# Single swaps in a nanobody against a LysR-type helix-turn-helix protein

The target was an HTH lysR-type domain-containing protein from Pararhodobacter oceanensis, possibly just one domain of it.

Target sequence: MNDAQRDYDIARLRTFVAIVKTGDLQAAAEQLKTSHAQVSVRLRSLEDHWGVELFKRTPSGMILTAAGAALLPKARAILAESNPNPIRKRHDPGG

Starting nanobody (VHH): DVQLVESGGGLVQPGGSLRLSCAASESKFISKGMAWYRQGPGEQRELVAVINKHGNTLYADSVKGRFTISRDNAKNMVYLLMSNLRPEDTAVYYCNRNSRGPWGQGTQVTVSS

The two are predicted to dock like this:
């Protein structure tokens, strides 16, 4: 595995996006069908690799930092490319 | 303990440019990801730009297209090239690996006519 692939590890990016969607580490773990510990490890690993915090922990849950907000569109683009069966409802005019 | 030294700040007119530099006393500190943060008067410290150990970058929306973060691993330096500066960019600028510290004294950038 080369170093560039480590920046874009699919499991870590999926974990990041799940935390964004759910706002909570436990809820992200449930969505991903994995443990809270695994979610925490993946998030810590991603934050260590980038050298910045991606979330702030607040009483109401996990909130993106500015770095997290900057990473999010890149994470989504990478996950879309890695999805062998893209969203079947591509045509979605909102209603 | 690691010491971080930011330099290159100063007084500049709107539209001007500056290049900030960041050195760490321990070379291993910079070999991972590094970031620039800034804190304006009465404001919380906020992220400006990130560069990871592979050279991939992230930018805050407010500086995207105007600022460039870069690194020189041989010299253990990280840089922030700031172009088209605006009064809103006035702040003390800090480099760091994460948002918790240790923090240096920072370098003051003042954009004023």
């Amino acid at each position: 595995m080369n170093d560039a692939q480590r920046d874009y590890d699919i499991a870590r990016l999926r974990t990041f996006v799940a935390i964004v969607k759910t706002g909570d580490l436990q809820a992200a773990a449930e969505q991903l069908k994995t443990s809270h510990a695994q979610v925490s490890v993946r998030l810590r690993s991603l934050e260590d690799h980038w050298g910045v915090e991606l979330f702030k922990r607040t009483p109401s849950g996990m909130i993106l930092t500015a770095a997290g907000a900057a990473l999010l569109p890149k994470a989504r683009a990478i996950l879309a490319e890695s999805n062998p069966n893209p969203i079947r409802k591509r045509h979605d005019p909102g209603g | 303990d690691v010491q971080l030294v930011e330099s290159g700040g100063g007084l500049v007119q709107p539209g001007g440019s500056l290049r900030l530099s960041c050195a760490a006393s321990e070379s291993k500190f910079i070999s991972k990801g590094m970031a620039w943060y800034r804190q304006g008067p009465g404001e919380q410290r906020e992220l400006v730009a990130v560069i990871n150990k592979h050279g991939n970058t992230l930018y805050a929306d407010s500086v995207k297209g105007r600022f460039t973060i870069s690194r020189d691993n041989a010299k253990n330096m990280v840089y922030l090239l700031m172009s088209n500066l605006r009064p809103e960019d006035t702040a003390v600028y800090y480099c760091n690996r994460n948002s918790r510290g240790p923090w240096g004294q920072g370098t003051q950038v003042t954009v004023s006519s």

Residues are numbered sequentially along each chain, not by an antibody scheme. All structures and changes in binding were computed, not measured.

At the start, the binder's CDR2 lay over target Trp50, which binder Val50, Asn52, Asn56 and Leu58 all touched. Binder His54 and Asn56 reached target Asp7, and the backbone of binder Thr57 hydrogen-bonded to target Lys74. Framework Leu47 rested on target Ala66 and Ala67, while Ser99 and Arg100 of CDR3 engaged target Glu53. Each round made one swap in the template, the best design so far.

Round 1. Asn52Leu, in the binder's CDR2, was a predicted loss for binding. Asn52 had rested against target Trp50, but with leucine the complex could not be modelled with confidence. A greasy side chain can look attractive beside a tryptophan, yet this site may need polarity or less bulk. The template was unchanged.

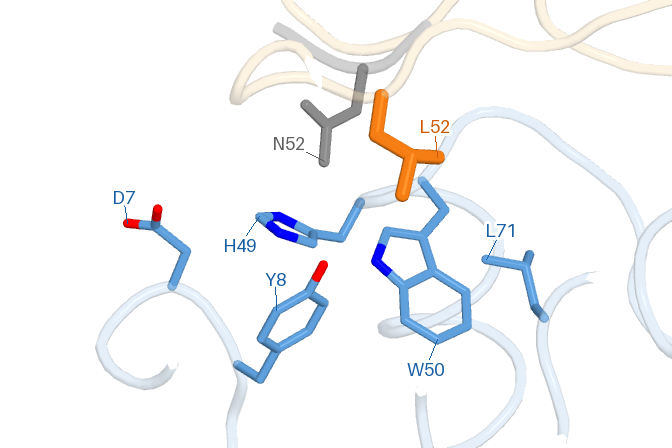
Asn52Leu, with the old side chain in gray, the new one in orange, and target Asp7, Tyr8, His49, Trp50 and Leu71 in blue. The close-ups each come from a single predicted structure, whose polar contacts are dashed; the text follows the consensus of the predictions, so the two can differ.

Round 2. Versus the template, the Asn98Leu variant in CDR3 was predicted to be the stronger binder. Asparagine had only grazed target Gly51, whereas leucine nestled against target Glu47, Gly51 and Val52 and formed a main-chain hydrogen bond with Gly51. Binder Arg97 also gained a salt bridge and a hydrogen bond to target Asp48, and binder Lys53 paired its backbone with that of target His49. Filling this patch probably seated both loops better. The variant became the template.

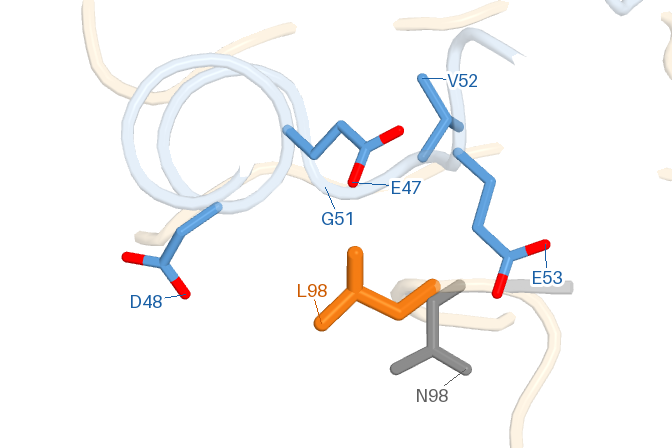
Asn98Leu beside target Glu47, Asp48, Gly51, Val52 and Glu53.

Round 3. The His54Gly mutant, in CDR2, was expected to bind the target more avidly than the template. Histidine had leaned on target His49, which glycine hardly reached, so added contact did not explain the gain. Glycine may have relieved crowding or let the loop turn more easily. The swap was carried forward.

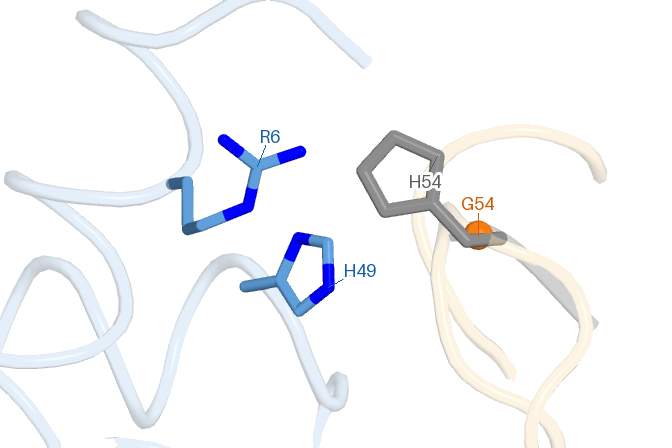
His54Gly near target Arg6 and His49.

Round 4. Our model estimated that Leu58Thr, in CDR2, greatly diminished binding. Leucine had sat among target Trp50, Ala70, Leu71 and Lys74, and the variant had no reliable placement. The shorter, more polar threonine probably could not fill this largely hydrophobic hollow. Leu58 stayed.

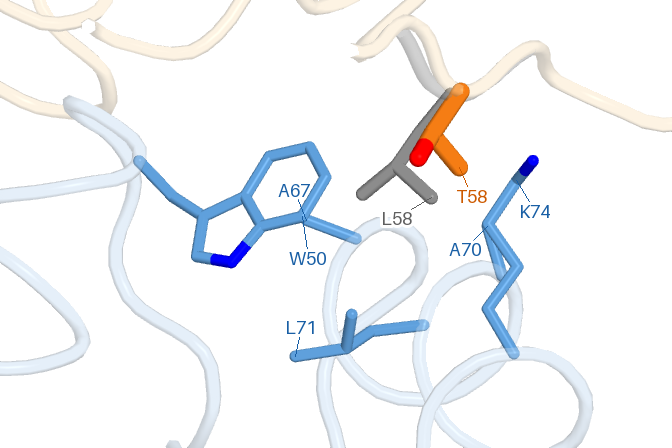
Leu58Thr, laid onto the earlier design's pose, with target Trp50, Ala67, Ala70, Leu71 and Lys74.

Round 5. Lys53Phe, in CDR2, was a computed loss for binding. Lysine had lain against target His49 and shared a backbone hydrogen bond with it. Phenylalanine lost that bond and only brushed His49, perhaps because its rigid ring displaced the loop. The swap was dropped.

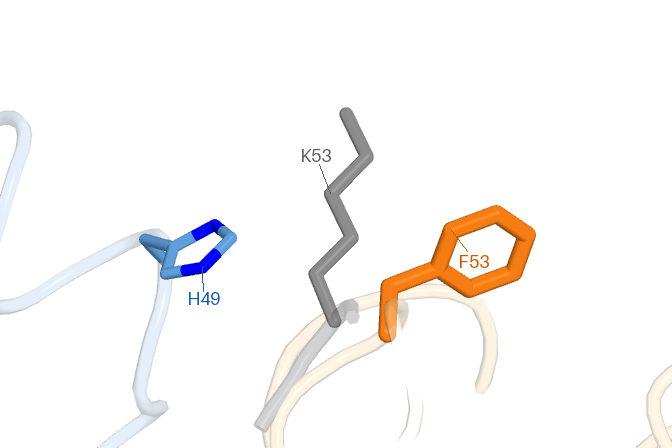
Lys53Phe beside target His49.

Round 6. Versus the template, the Lys53Gly variant was predicted to be about as good a binder. Glycine gave up the packing against target His49 but preserved the backbone hydrogen bond. Together with the previous round, this suggested that the main chain mattered more here than the side chain. The template kept Lys53.

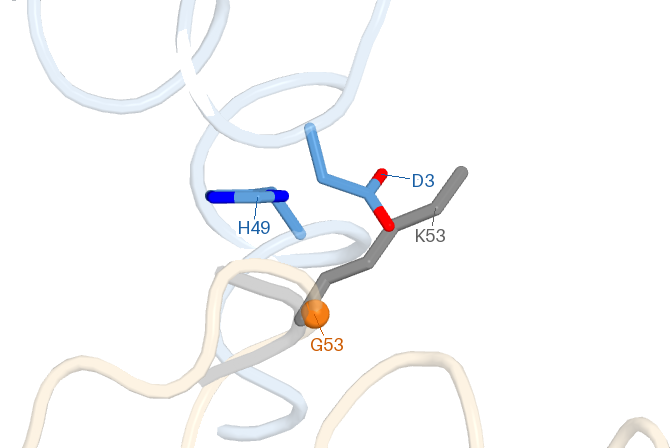
Lys53Gly near target Asp3 and His49.

Round 7. The Asn52Glu mutant was expected to bind far less avidly than the template. By now Asn52 hydrogen-bonded to target His49 and touched both it and Trp50, while glutamate yielded no trustworthy complex. A longer, charged side chain was probably hard to bury here, especially with acidic target Asp7 nearby. The swap was discarded.

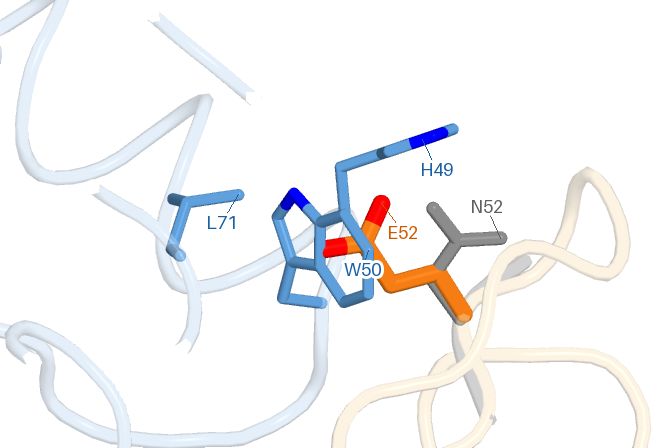
Asn52Glu, laid onto the earlier design's pose, with target His49, Trp50 and Leu71.

Round 8. Our model estimated that Leu98Lys sharply diminished binding. Lysine retained the contacts with target Gly51 and Val52, including the backbone bond, and traded packing on Glu47 for a salt bridge with Asp48. The new ion pair evidently did not repay the loss of leucine, perhaps because a charge is costly to strip of water. Leu98 remained.

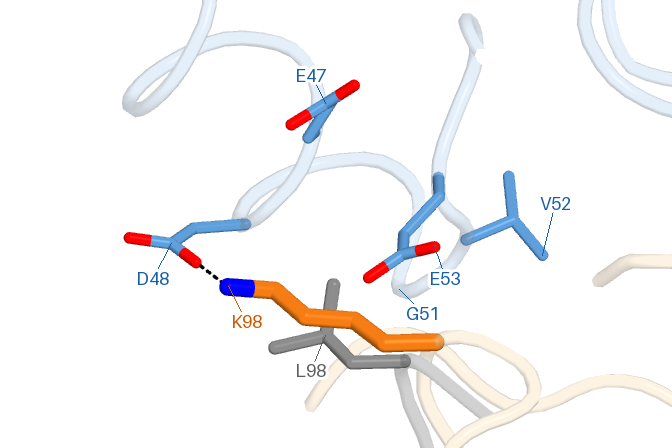
Leu98Lys among target Glu47, Asp48, Gly51, Val52 and Glu53.

Round 9. Gly55Ser, in CDR2, was predicted to be roughly binding-neutral. Neither residue made lasting contact with the target, so the added hydroxyl had little to offer. The template kept glycine.

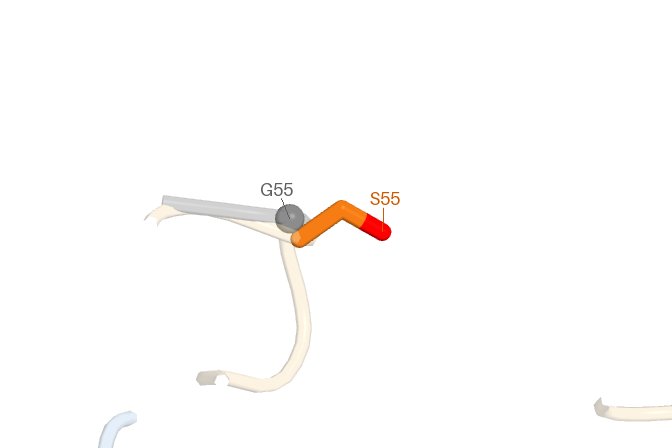
Gly55Ser, with no target residue close enough to be drawn.

Round 10. Versus the template, the Leu98Ser variant was predicted to be much the weaker binder. Serine merely skimmed target Gly51, losing leucine's packing and backbone bond. The hydrogen bonds from binder Lys53 to target His49 and from binder Arg97 to target Asp48 also vanished, although binder Ser99 gained one to target Glu53. Leucine seemed to support its neighbours' contacts as well as its own, and it was retained.

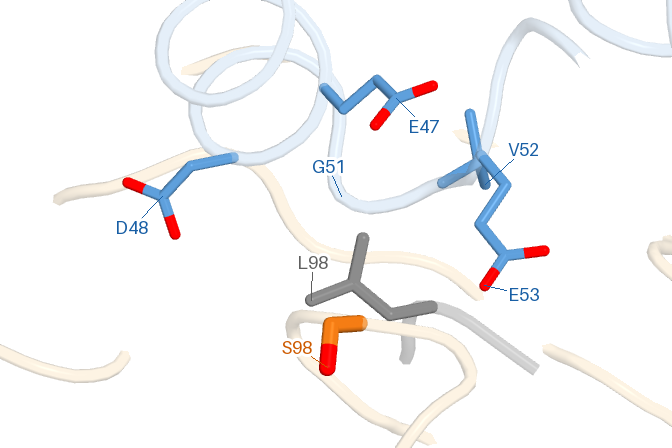
Leu98Ser with target Glu47, Asp48, Gly51, Val52 and Glu53.

Round 11. The Ala35Pro mutant, in CDR1, was expected to bind far less avidly than the template. Proline pressed on target Val52, which alanine had scarcely met, so the contacts did not account for the loss. Proline lacks a backbone NH and may have distorted the nanobody's strand. Ala35 stayed.

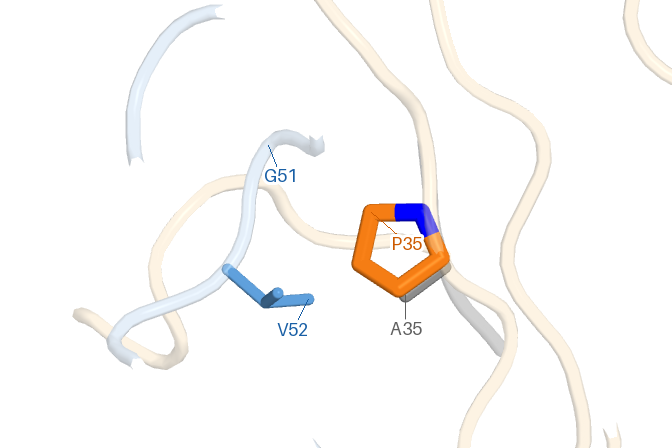
Ala35Pro next to target Gly51 and Val52.

Round 12. Our model estimated that Asn52Val severely diminished binding. No dependable binding arrangement emerged, and valine's side chain could not have replaced asparagine's hydrogen bond to target His49. Since valine is compact, length alone was unlikely to explain the losses at this position. The template was unchanged.

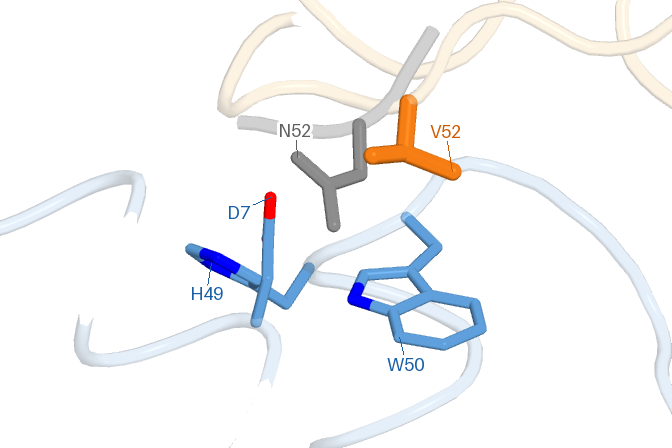
Asn52Val near target Asp7, His49 and Trp50.

Round 13. Asn52Ser was a predicted gain for binding. Serine stayed against target Trp50 but hydrogen-bonded to target Asp7 instead of His49. Binder Asn56 also bonded to Asp7, and binder Lys53 came to rest on target Asp3. A small, uncharged hydrogen-bond donor apparently fitted where leucine, glutamate and valine had not. This variant became the template.

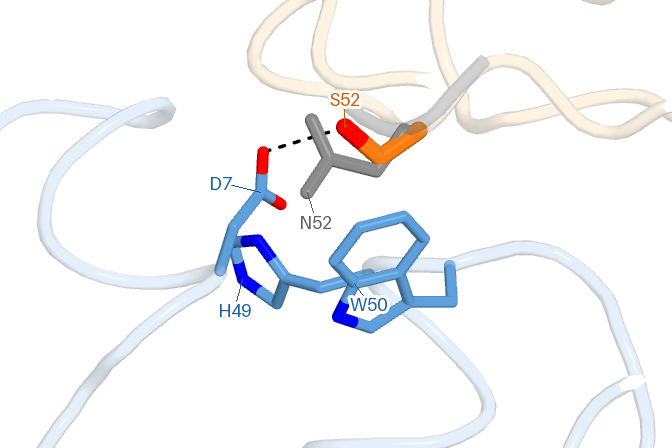
Asn52Ser beside target Asp7, His49 and Trp50.

Round 14. Versus the template, the Leu98Asn variant, which restored the starting residue, was predicted to be a far weaker binder. Asparagine kept the backbone bond to target Gly51 and added a hydrogen bond to the backbone of target Val52. However, leucine's packing disappeared, as did binder Arg97's bonds to target Asp48. As with lysine and serine, polarity seemed a poor substitute for hydrophobic fit. Leu98 was kept.

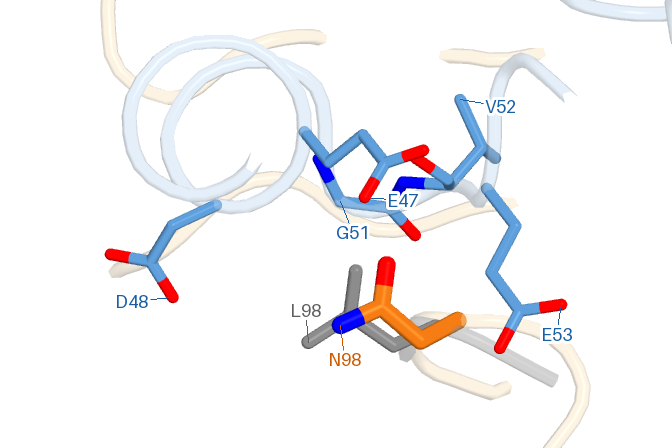
Leu98Asn among target Glu47, Asp48, Gly51, Val52 and Glu53.

Round 15. The Gly54Phe mutant was expected to bind less avidly than the template. Glycine's backbone had by now formed a hydrogen bond to target Asp7. Phenylalanine spread across target Asp3, Arg6, Asp7 and His49 but lost that bond, and binder Lys53 left Asp3. Like the original histidine, a ring here probably hindered the loop's close approach. Gly54 remained.

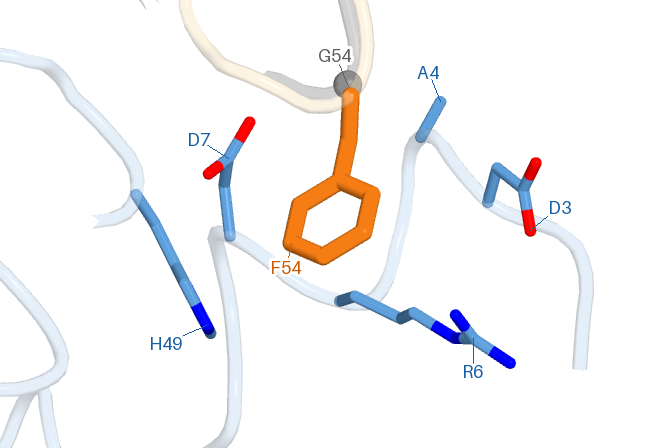
Gly54Phe with target Asp3, Ala4, Arg6, Asp7 and His49.

Round 16. Our model estimated that Thr57Ile, in CDR2, left binding essentially unchanged. Both residues hydrogen-bonded to target Lys74 through their backbone, which probably made the side chain unimportant. The template kept threonine.

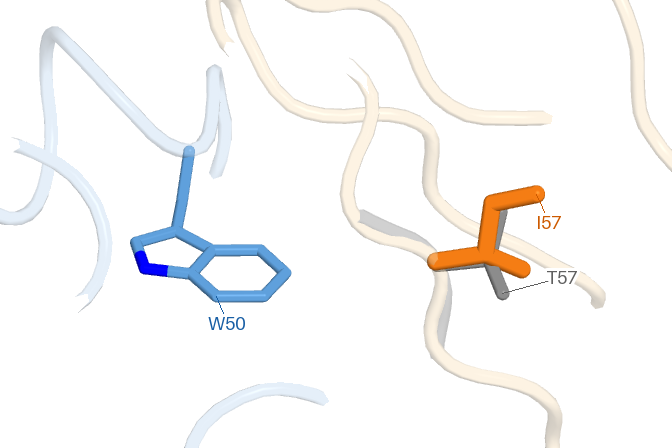
Thr57Ile near target Trp50.

Round 17. Leu58Tyr was a large predicted loss for binding. Leucine had still occupied the hollow formed by target Trp50, Ala70, Leu71 and Lys74, whereas the tyrosine variant could not be placed convincingly. With both a smaller and a larger residue disfavored, the site appeared to need leucine's size and nonpolar character. The swap was dropped.

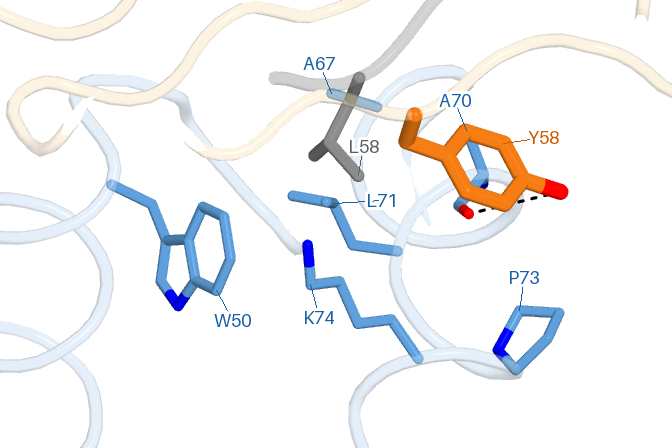
Leu58Tyr, laid onto the earlier design's pose, with target Trp50, Ala67, Ala70, Leu71, Pro73 and Lys74.

The best design overall was Asn52Ser/His54Gly/Asn98Leu. It was predicted to bind far better than the starting nanobody, with a confidently modelled interface.

Final sequence: DVQLVESGGGLVQPGGSLRLSCAASESKFISKGMAWYRQGPGEQRELVAVISKGGNTLYADSVKGRFTISRDNAKNMVYLLMSNLRPEDTAVYYCNRLSRGPWGQGTQVTVSS

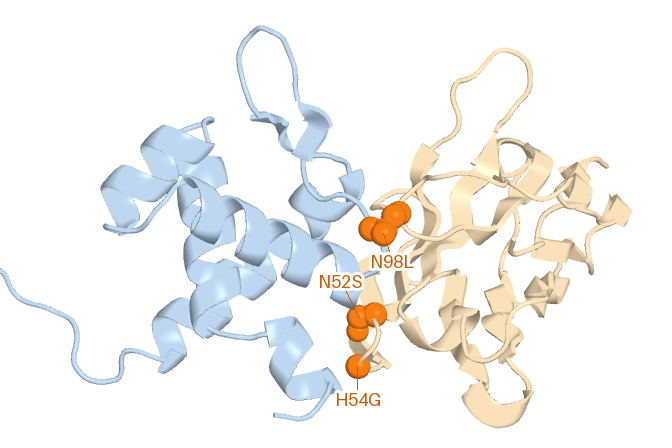
The whole final complex, with the target in pale blue, the binder in pale orange, and the Asn52Ser/His54Gly/Asn98Leu side chains as orange spheres.

For this target, the predictions favored two leucine anchors on the binder: Leu58 among target Trp50, Ala70, Leu71 and Lys74, and Leu98 against target Glu47, Gly51 and Val52, with binder Arg97 bridging to target Asp48 alongside. They also favored a compact CDR2, with small, polar Ser52 and side-chain-free Gly54 joining Asn56 in bonding to target Asp7. Binder positions 53 and 57 seemed to contribute mainly through backbone bonds, to target His49 and Lys74, and position 55 tolerated serine. Binder Leu47 and Val50 supplied further packing but were never varied. Neither was binder Arg100, which ended near the like charge of target Arg44.

On the binder, the predictions disfavored polar or charged residues at 98, threonine or tyrosine at 58, hydrophobic or acidic residues at 52, aromatic rings at 53 or 54, and proline at 35. An extra contact or salt bridge was no guarantee of better predicted binding, and fit appeared to matter more.